The surface covered on the target, the Lj965 prophage protein, spanned a short helix rich in aromatic residues, neighboring strands with both nonpolar and basic side chains, and the loops around them.

Target sequence: MTTIIGFEEYFSKIERKNCMRLIPVKQATTLLKRICNDKSKYREIKLLTAKKGRSITVKNNGIELTLIENGYLHFSKNYSLKEISTCRHAVQAAFRKEFPRSNRAYLMTVLE

The starting design was a helical minibinder of 78 residues: NNKEEANRYFQKVLKAKDKREFKRNLIKFLRAMGASEKIVEEKRKMMEEAIRDGASWEVLNFIFQEALQEVMKEKRKQ

Co-folded model of the target and the binder:
């Protein structure tokens, strides 16, 4: 039986500002809108359903927005941040699809 | 010594076979690290609520990562 790694090495490999909170869906929709522009302070938002393991992930690198769905749909697609309305529509549609009856979602954020 | 004890519980967290074992060993790990009662109680409540709600292992692992980050940050400021 091999020890994988100690807690200090594990800690050094965690993204610096991982944060998880259970939030109302209304707050999640607001955050999803905010990540869809080039001035967003968020680099990555991941939302998970509490019980079903469905998720969407939105990554913002300042030029493109990456939308990853893992639930009823399984795909990754890039959108140009020059087309903010398209980004917001895609992200909101994905959220409605994967969270149709949710009142709360687990939020994970990565900040710079 | 506390560092060896903390690593033993850390390994038990990583190797846990069920969610209740995961929670128990996370709490023991935090106590072995000397985490403040604020951190320990907060994470115990978060884990208990998540397990009761049937949260996936991905959710539990993120709570664990957050707990580790908080105890390491707390130790650095002391």
């Amino acid at each position: 039986m091999t020890t994988i790694i100690g807690f200090e090495e594990y800690f050094s490999k965690i993204e610096r500002k991982n944060c998880m909170r259970l939030i109302p869906v209304k707050q999640a929709t607001t955050l999803l809108k905010r990540i869809c522009n080039d001035k967003s302070k968020y680099r990555e938002i991941k939302l998970l359903t509490a019980k079903k393991g469905r998720s969407i992930t939105v990554k913002n690198n300042g030029i493109e927005l990456t939308l990853i769905e893992n639930g009823y749909l399984h795909f990754s697609k890039n959108y140009s941040l020059k087309e903010i309305s398209t980004c917001r529509h895609a992200v909101q549609a994905a959220f409605r699809k994967e969270f149709p009856r949710s009142n709360r979602a687990y939020l994970m954020t990565v900040l710079e | 010594n506390n560092k060896e004890e903390a690593n033993r519980y850390f390994q038990k967290v990583l190797k846990a076979k069920d969610k209740r074992e995961f929670k128990r060993n996370l709490i023991k790990f935090l106590r072995a690290m000397g985490a403040s009662e604020k951190i320990v109680e907060e994470k115990r409540k978060m884990m208990e609520e998540a397990i009761r709600d049937g949260a996936s292992w991905e959710v539990l692992n993120f709570i664990f990562q957050e707990a580790l980050q908080e105890v390491m940050k707390e130790k650095r400021k002391q």

All structures and binding outcomes described here came from a model, and none was measured. Each variant was compared with its parent, the best design up to that point, and every mutation was in the binder.

## Variant 1

Gln69Glu and Met72Glu placed acidic side chains on helix 4. The starting design had no reliable placement on the target, so the old residues had no assignable contacts. The result was a predicted loss. The variant could not be placed reliably either, leaving no structural explanation.

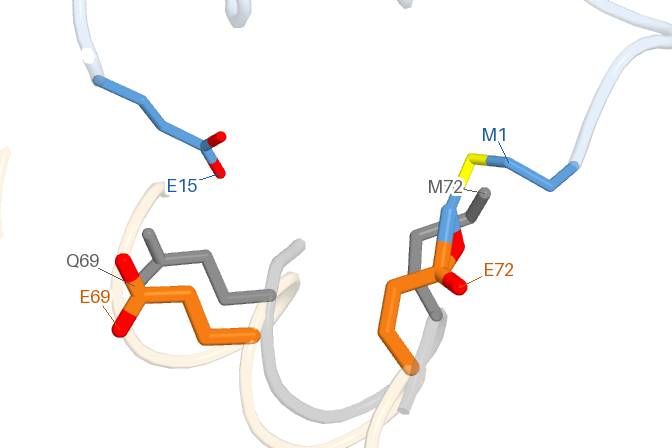
Gln69Glu and Met72Glu near target Met1 and Glu15, with the parent overlaid on the variant's pose, old side chains in gray, new ones in orange and target residues in blue. Only one of the repeated predictions is pictured each time, with dashes for its possible hydrogen bonds; the description keeps to bonds found in a majority of the models.

## Variant 2

Lys3Asn in helix 1 and Ala55Glu in a loop made the binder more negative, again at positions without known partners. By the model, it was less likely to bind. Its placement stayed uncertain, as did the cause.

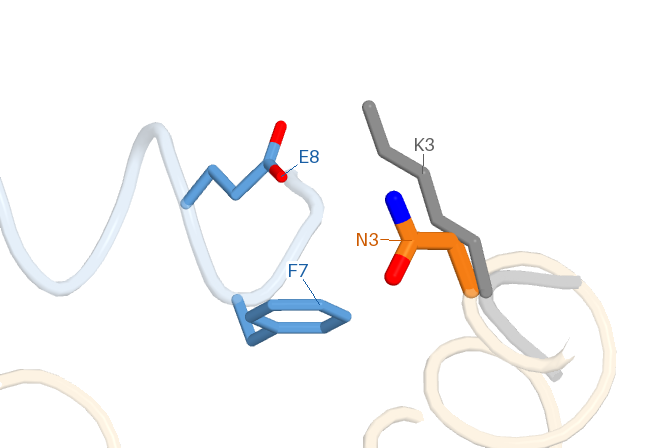
Lys3Asn near target Phe7 and Glu8, with the parent overlaid on the variant's pose.

## Variant 3

Asn1Ser changed the amino terminus, and Glu66Met removed a charge from helix 4; neither old residue had defined contacts. A large predicted gain made this the parent. The binder now adopted a clear pose, with Met66 against target Met20, Arg21 and Tyr106, while Ser1 made no lasting contact. Methionine probably suited this largely nonpolar patch better than a carboxylate, which is costly to bury, though the mutations were not tested separately.

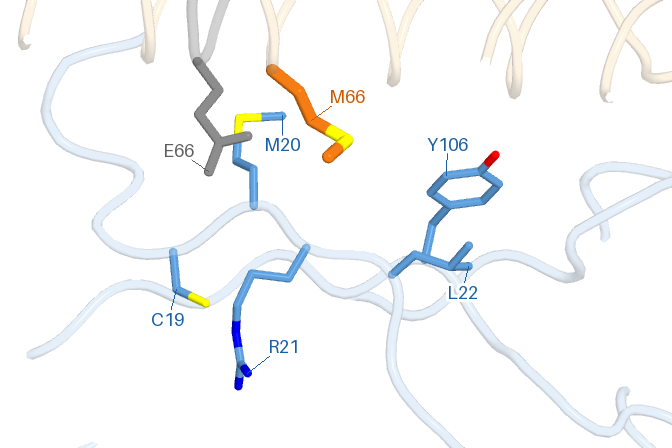
Glu66Met among target Met20, Arg21 and Tyr106.

## Variant 4

Ser56Gln, in the loop before helix 4, accompanied Phe62Tyr and Arg76Glu within that helix. Ser56 had shared a backbone hydrogen bond with target Lys51. Phe62 had covered target Met20, Leu48 and Tyr106 through Met108, and Arg76 had touched target Phe11 and paired with Glu15.

The model returned a predicted loss. Gln56 bonded to target Thr49 and Ala50 instead, Tyr62 left Leu48 and Tyr106 and bonded to the target's Cys19 backbone, and Glu76 disengaged. The added hydroxyl may have drawn the ring from its nonpolar seat, but the lost salt bridge could also have mattered.

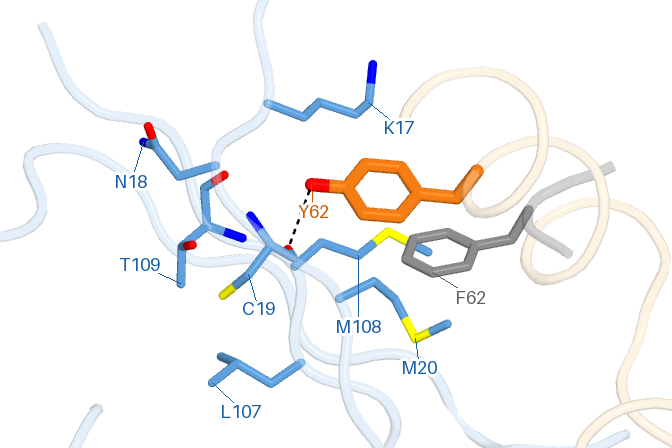
Phe62Tyr beside target Lys17, Cys19, Met20 and Met108.

## Variant 5

Phe10Arg, Glu49Leu and Arg76Pro altered helices 1, 3 and 4. Phe10 had rested on target Gly6, Phe7 and Tyr10, while Glu49 and Arg76 had formed salt bridges to target Arg104 and Glu15. The predicted loss was large, and no dependable pose remained. A charge on the aromatic patch, broken ion pairs and a proline within a helix were all plausible causes.

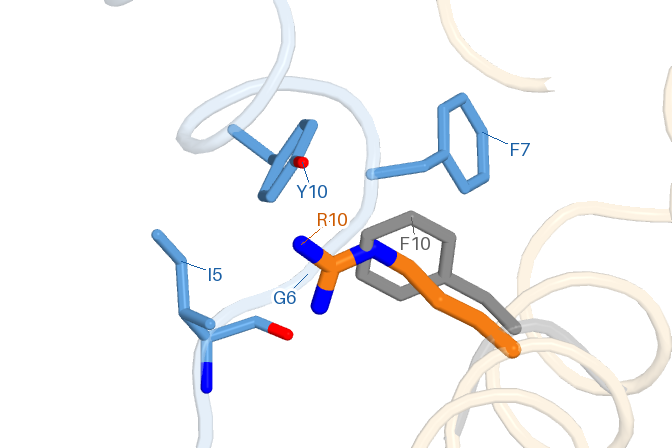
Phe10Arg near target Gly6, Phe7 and Tyr10, overlaid on the parent's pose.

## Variant 6

Phe10Ile removed the ring facing target Gly6, Phe7 and Tyr10, and Met66Ser shortened the side chain lying on target Met20, Arg21 and Tyr106. The model judged binding less likely. Ile10 reached only target Phe7, and Ser66 merely grazed target Cys19, suggesting that the smaller residues left nonpolar surface uncovered.

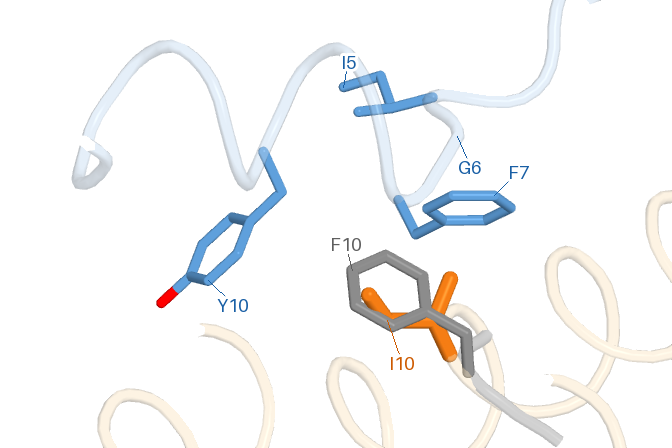
Phe10Ile beside target Gly6, Phe7 and Tyr10.

## Variant 7

Asn7Val in helix 1 was paired with Leu68Asn in helix 4. Asn7 had lain against target Phe7 and hydrogen-bonded to its backbone; Leu68 had contacted target Tyr10, Phe11 and Ile14. Binding became far less likely, by the model, and the pose was unresolved. Valine cannot make that side-chain bond and asparagine fits poorly on an oily surface, so either could have been responsible.

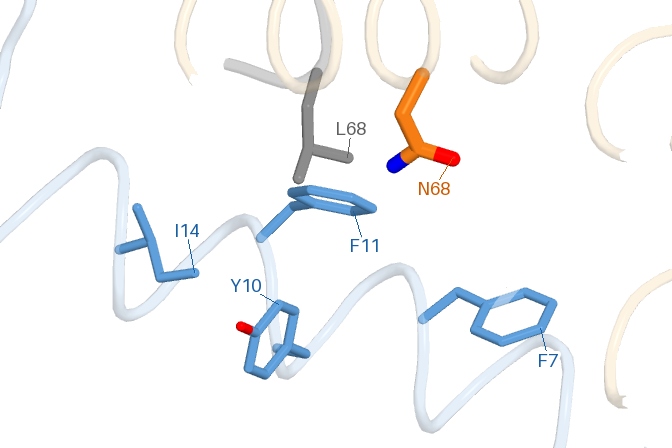
Leu68Asn near target Tyr10, Phe11 and Ile14.

## Variant 8

Gln65Asn, Glu70Arg and Lys75Arg all lay in helix 4. Only Gln65 had engaged the target, hydrogen-bonding to Tyr10 and Lys17 and touching Ile14 and Met20. This variant brought a predicted gain and became the parent.

Asn65 kept the bond to target Tyr10 and now also packed against it, while binder Gln69 switched its backbone partner from target Lys17 to Asn18. Neither new arginine made steady contact. The shorter amide may have fitted more closely, although an effect of charge could not be excluded.

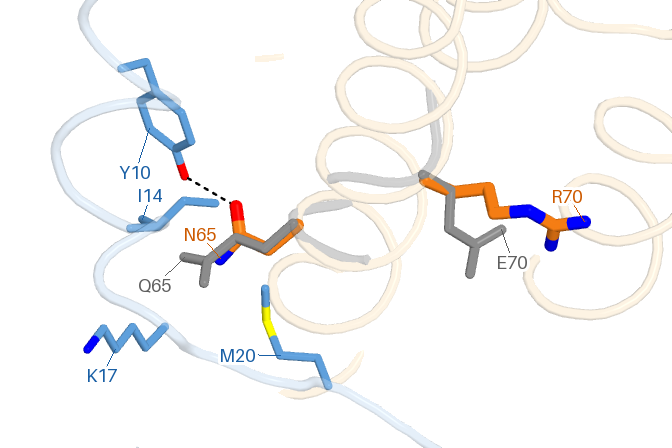
Gln65Asn and Glu70Arg with target Tyr10, Ile14, Lys17 and Met20.

## Variant 9

Met33Ala trimmed a helix 2 residue touching target Phe7, and Leu68Met replaced the leucine on target Tyr10 and Phe11. A predicted loss followed. Ala33 still touched Phe7, but Met68 traded target Tyr10 for Phe7, and binder Phe64 and Asn65 also stopped packing against Tyr10. Looser coverage of that tyrosine was a possible reason.

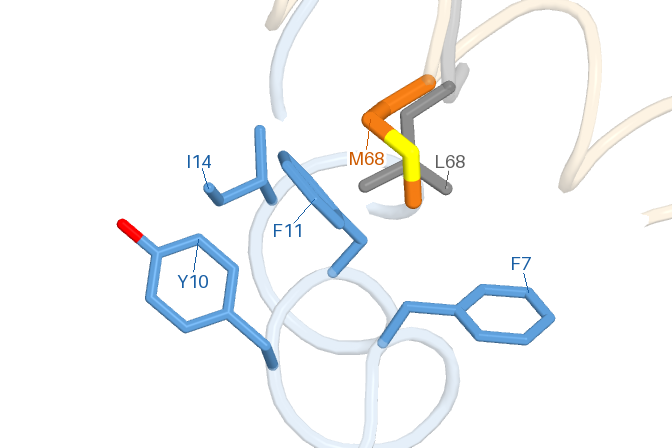
Leu68Met among target Phe7, Tyr10 and Phe11.

## Variant 10

Val59Met and Gln69Asn lengthened one helix 4 side chain and shortened another. Val59 had sat against target Ala50 and Tyr106; Gln69 had touched target Phe11 and Met20 and bonded to the Asn18 backbone. The model found the variant much less likely to bind and could not settle its position. Methionine may have crowded a small site, or asparagine may have fallen short of its partner.

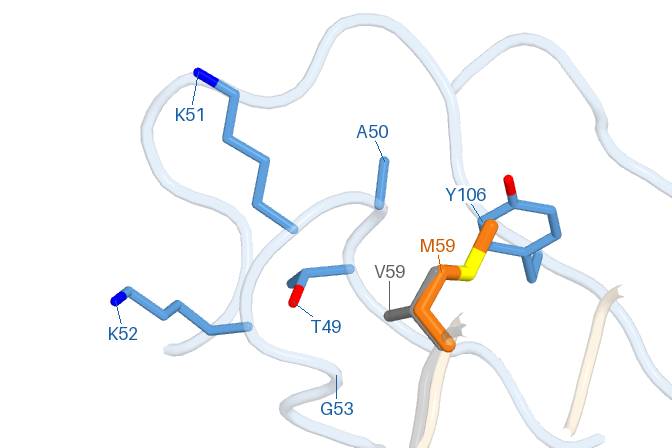
Val59Met near target Ala50 and Tyr106, overlaid on the parent's pose.

## Variant 11

Gln11Asn in helix 1 joined Phe62Met and Phe64Tyr in helix 4. Gln11 had touched target Ile4 and bonded to the Ile5 backbone, Phe62 had covered the target's strands, and Phe64 had met target Tyr10. Together they gave a large predicted loss, with no trustworthy pose. Losing one ring's broad face or making the other more polar might have disrupted packing.

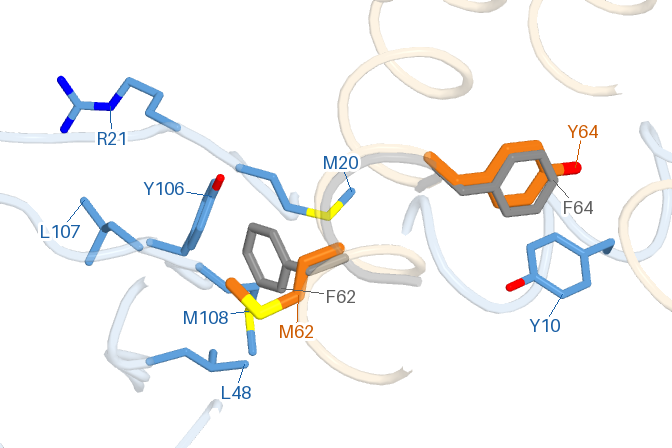
Phe62Met and Phe64Tyr near target Tyr10, Met20 and Tyr106, overlaid on the parent's pose.

## Variant 12

Gln11Met, Asn65Phe and Gln69Tyr replaced amides that had hydrogen-bonded to target Ile5, Tyr10 and Asn18, respectively. By the model, this design was far less likely to bind. Both new rings found nonpolar contacts, including target Met20, but those hydrogen bonds disappeared and Met11 only brushed target Ile4. The binder shifted, losing its backbone bond to target Lys51. Added bulk apparently could not substitute for well-placed polar groups.

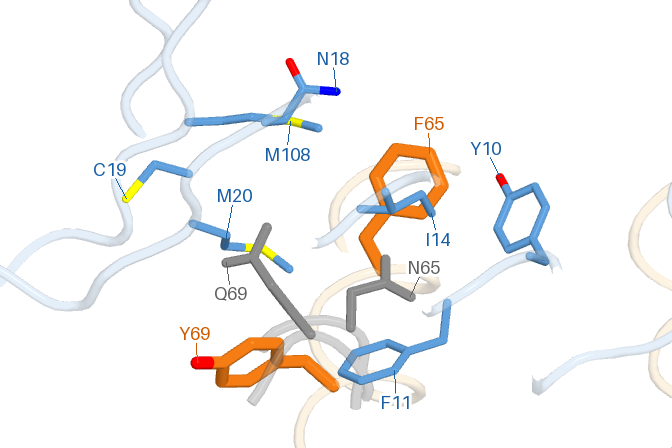
Asn65Phe and Gln69Tyr among target Tyr10, Phe11, Ile14 and Met20.

## Variant 13

Lys15Phe changed a helix 1 residue with no steady partner, and Val59Phe enlarged the one against target Ala50 and Tyr106. The outcome was a large predicted loss. Phe15 stayed unengaged. Phe59 additionally reached target Leu48 and Thr49, but binder Ser56 lost its backbone bond to target Lys51, and binder Ile63 left target Tyr106. As with methionine, a larger residue at position 59 probably disturbed the surrounding fit.

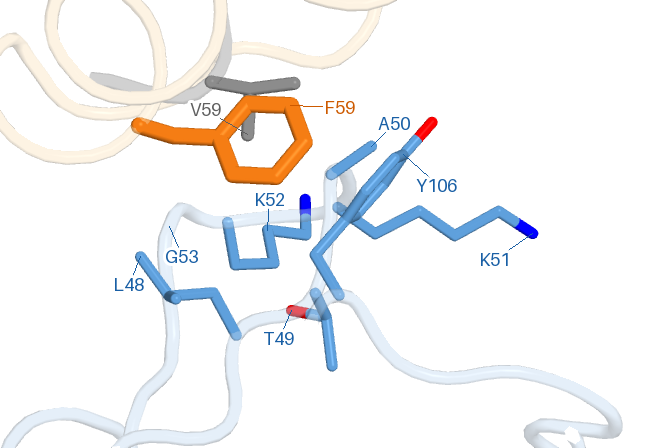
Val59Phe beside target Leu48, Thr49, Ala50 and Tyr106.

## Variant 14

Asn7His, Leu68Val and Gln69Asn altered the residues bonded to the backbones of target Phe7 and Asn18, along with the leucine on target Tyr10 and Phe11. The model rated binding much less likely and gave no clear placement. Histidine may have missed asparagine's bonding geometry, while the other replacements may have lacked reach.

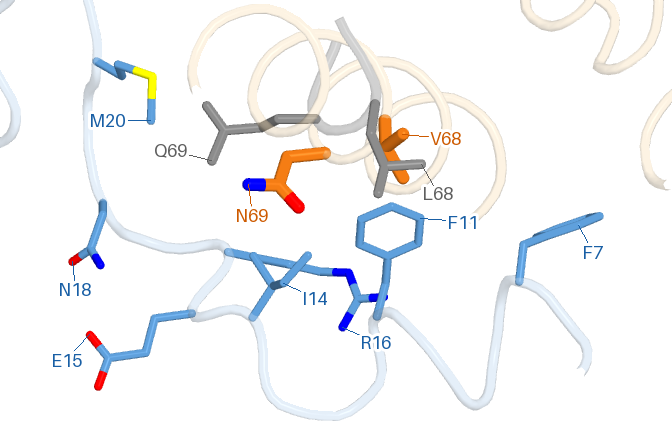
Gln69Asn and Leu68Val near target Phe11, Ile14, Asn18 and Met20.

## Variant 15

Phe62Leu and Leu68Thr shrank the helix 4 side chains lying on the target's strands and aromatic helix, respectively. This pair produced a large predicted loss and an uncertain pose. Reduced hydrophobic coverage was a likely cause, though the share of each mutation was unknown.

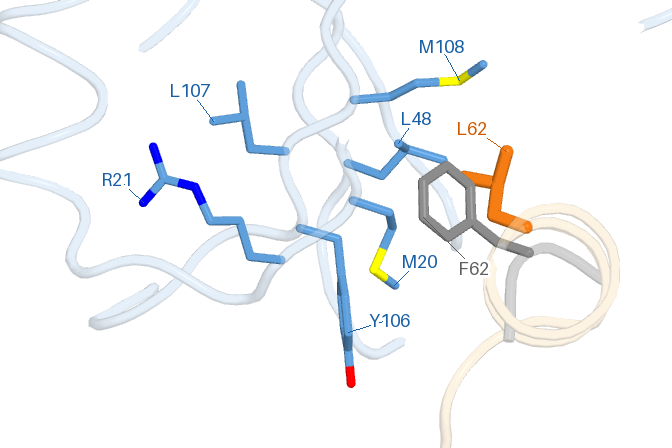
Phe62Leu near target Met20, Leu48, Tyr106 and Met108.

## Variant 16

Met46Leu in helix 3 and Lys73Arg in helix 4 changed residues that had only skimmed target Tyr106 and Asn18, respectively. The variant was more likely to bind, by the model, and both mutations were carried forward. Leu46 lightly touched target Leu22 and Tyr106, while Arg73 hydrogen-bonded to the target's Asn18 backbone. Arginine's longer reach offered a plausible explanation, but its effect was not isolated.

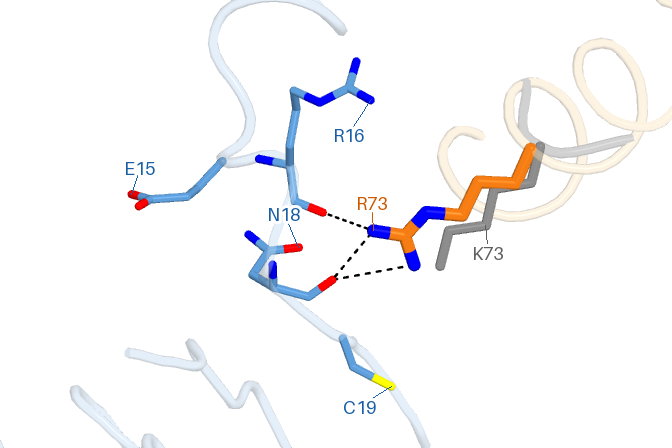
Lys73Arg beside target Glu15, Arg16 and Asn18.

## Variant 17

Asn7Ala and Phe10Ser cut back the helix 1 residues that had bonded to target Phe7 and covered Gly6, Phe7 and Tyr10. A large predicted loss resulted, and the binder no longer had a reliable position. Removing both amide and ring probably loosened its hold on the target's helix.

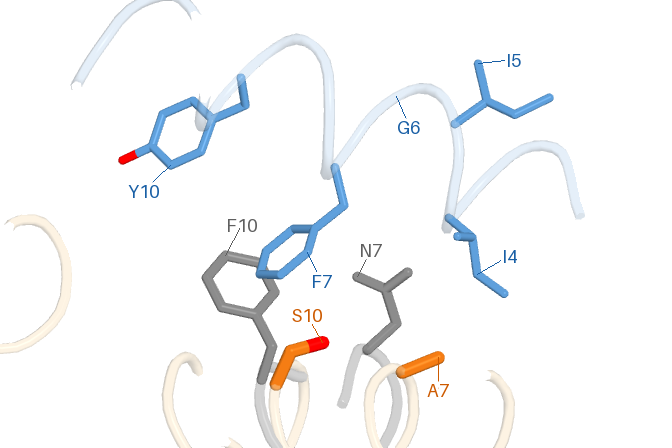
Phe10Ser and Asn7Ala near target Gly6, Phe7 and Tyr10.

## Variant 18

Gln11Asn shortened the amide contacting target Ile4 and Ile5, and Lys43Ile changed a helix 3 residue without lasting target contact. Predicted binding was about unchanged, and the parent was retained. Asn11 preserved both the packing and the backbone hydrogen bond, suggesting that the loss in variant 11 owed more to its phenylalanine replacements.

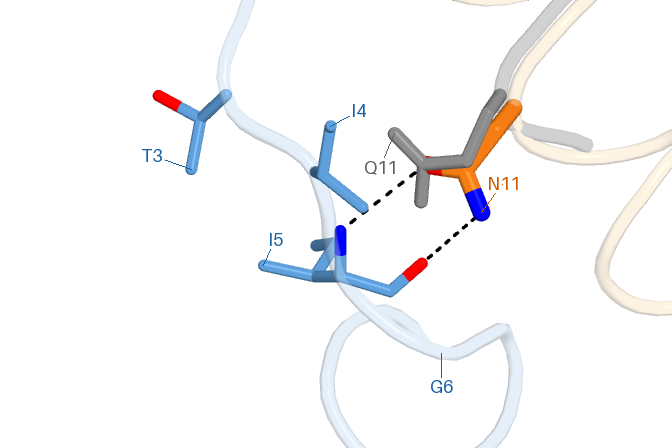
Gln11Asn beside target Ile4 and Ile5.

## The design and its interface

The best design overall was variant 16, far more likely to bind than the start, by the model. It carried Asn1Ser, Met46Leu, Gln65Asn, Glu66Met, Glu70Arg, Lys73Arg and Lys75Arg.

Final sequence: SNKEEANRYFQKVLKAKDKREFKRNLIKFLRAMGASEKIVEEKRKLMEEAIRDGASWEVLNFIFNMALQRVMRERRKQ

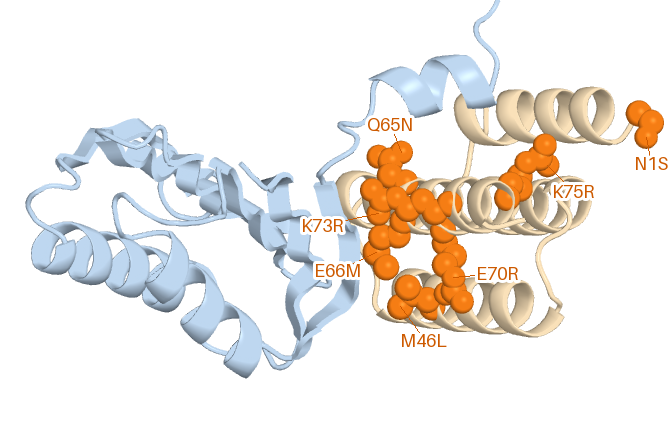
The whole complex, with the target in pale blue, the binder in pale orange and side chains differing from the start as orange spheres.

Because mutations always came in groups, preferences at single positions remained inferences. The predictions favored a nonpolar face on helix 4: compact valine at 59, phenylalanine at 62 and methionine at 66 over the target's Ala50, Met20 and Tyr106 region, and leucine at 68 against target Tyr10 and Phe11. From helix 1, they favored phenylalanine at 10 against target Phe7 and Tyr10.

Around that core, they favored hydrogen-bonding side chains of suitable length: asparagine at binder positions 7 and 65, glutamine at 69, arginine at 73 and either amide at 11, mostly directed at the target's backbone. They disfavored enlarging position 59, placing charged or small polar residues on the nonpolar patches, reshaping the side chains at 10, 62 or 68, and exchanging the bonding amides for hydrophobic bulk.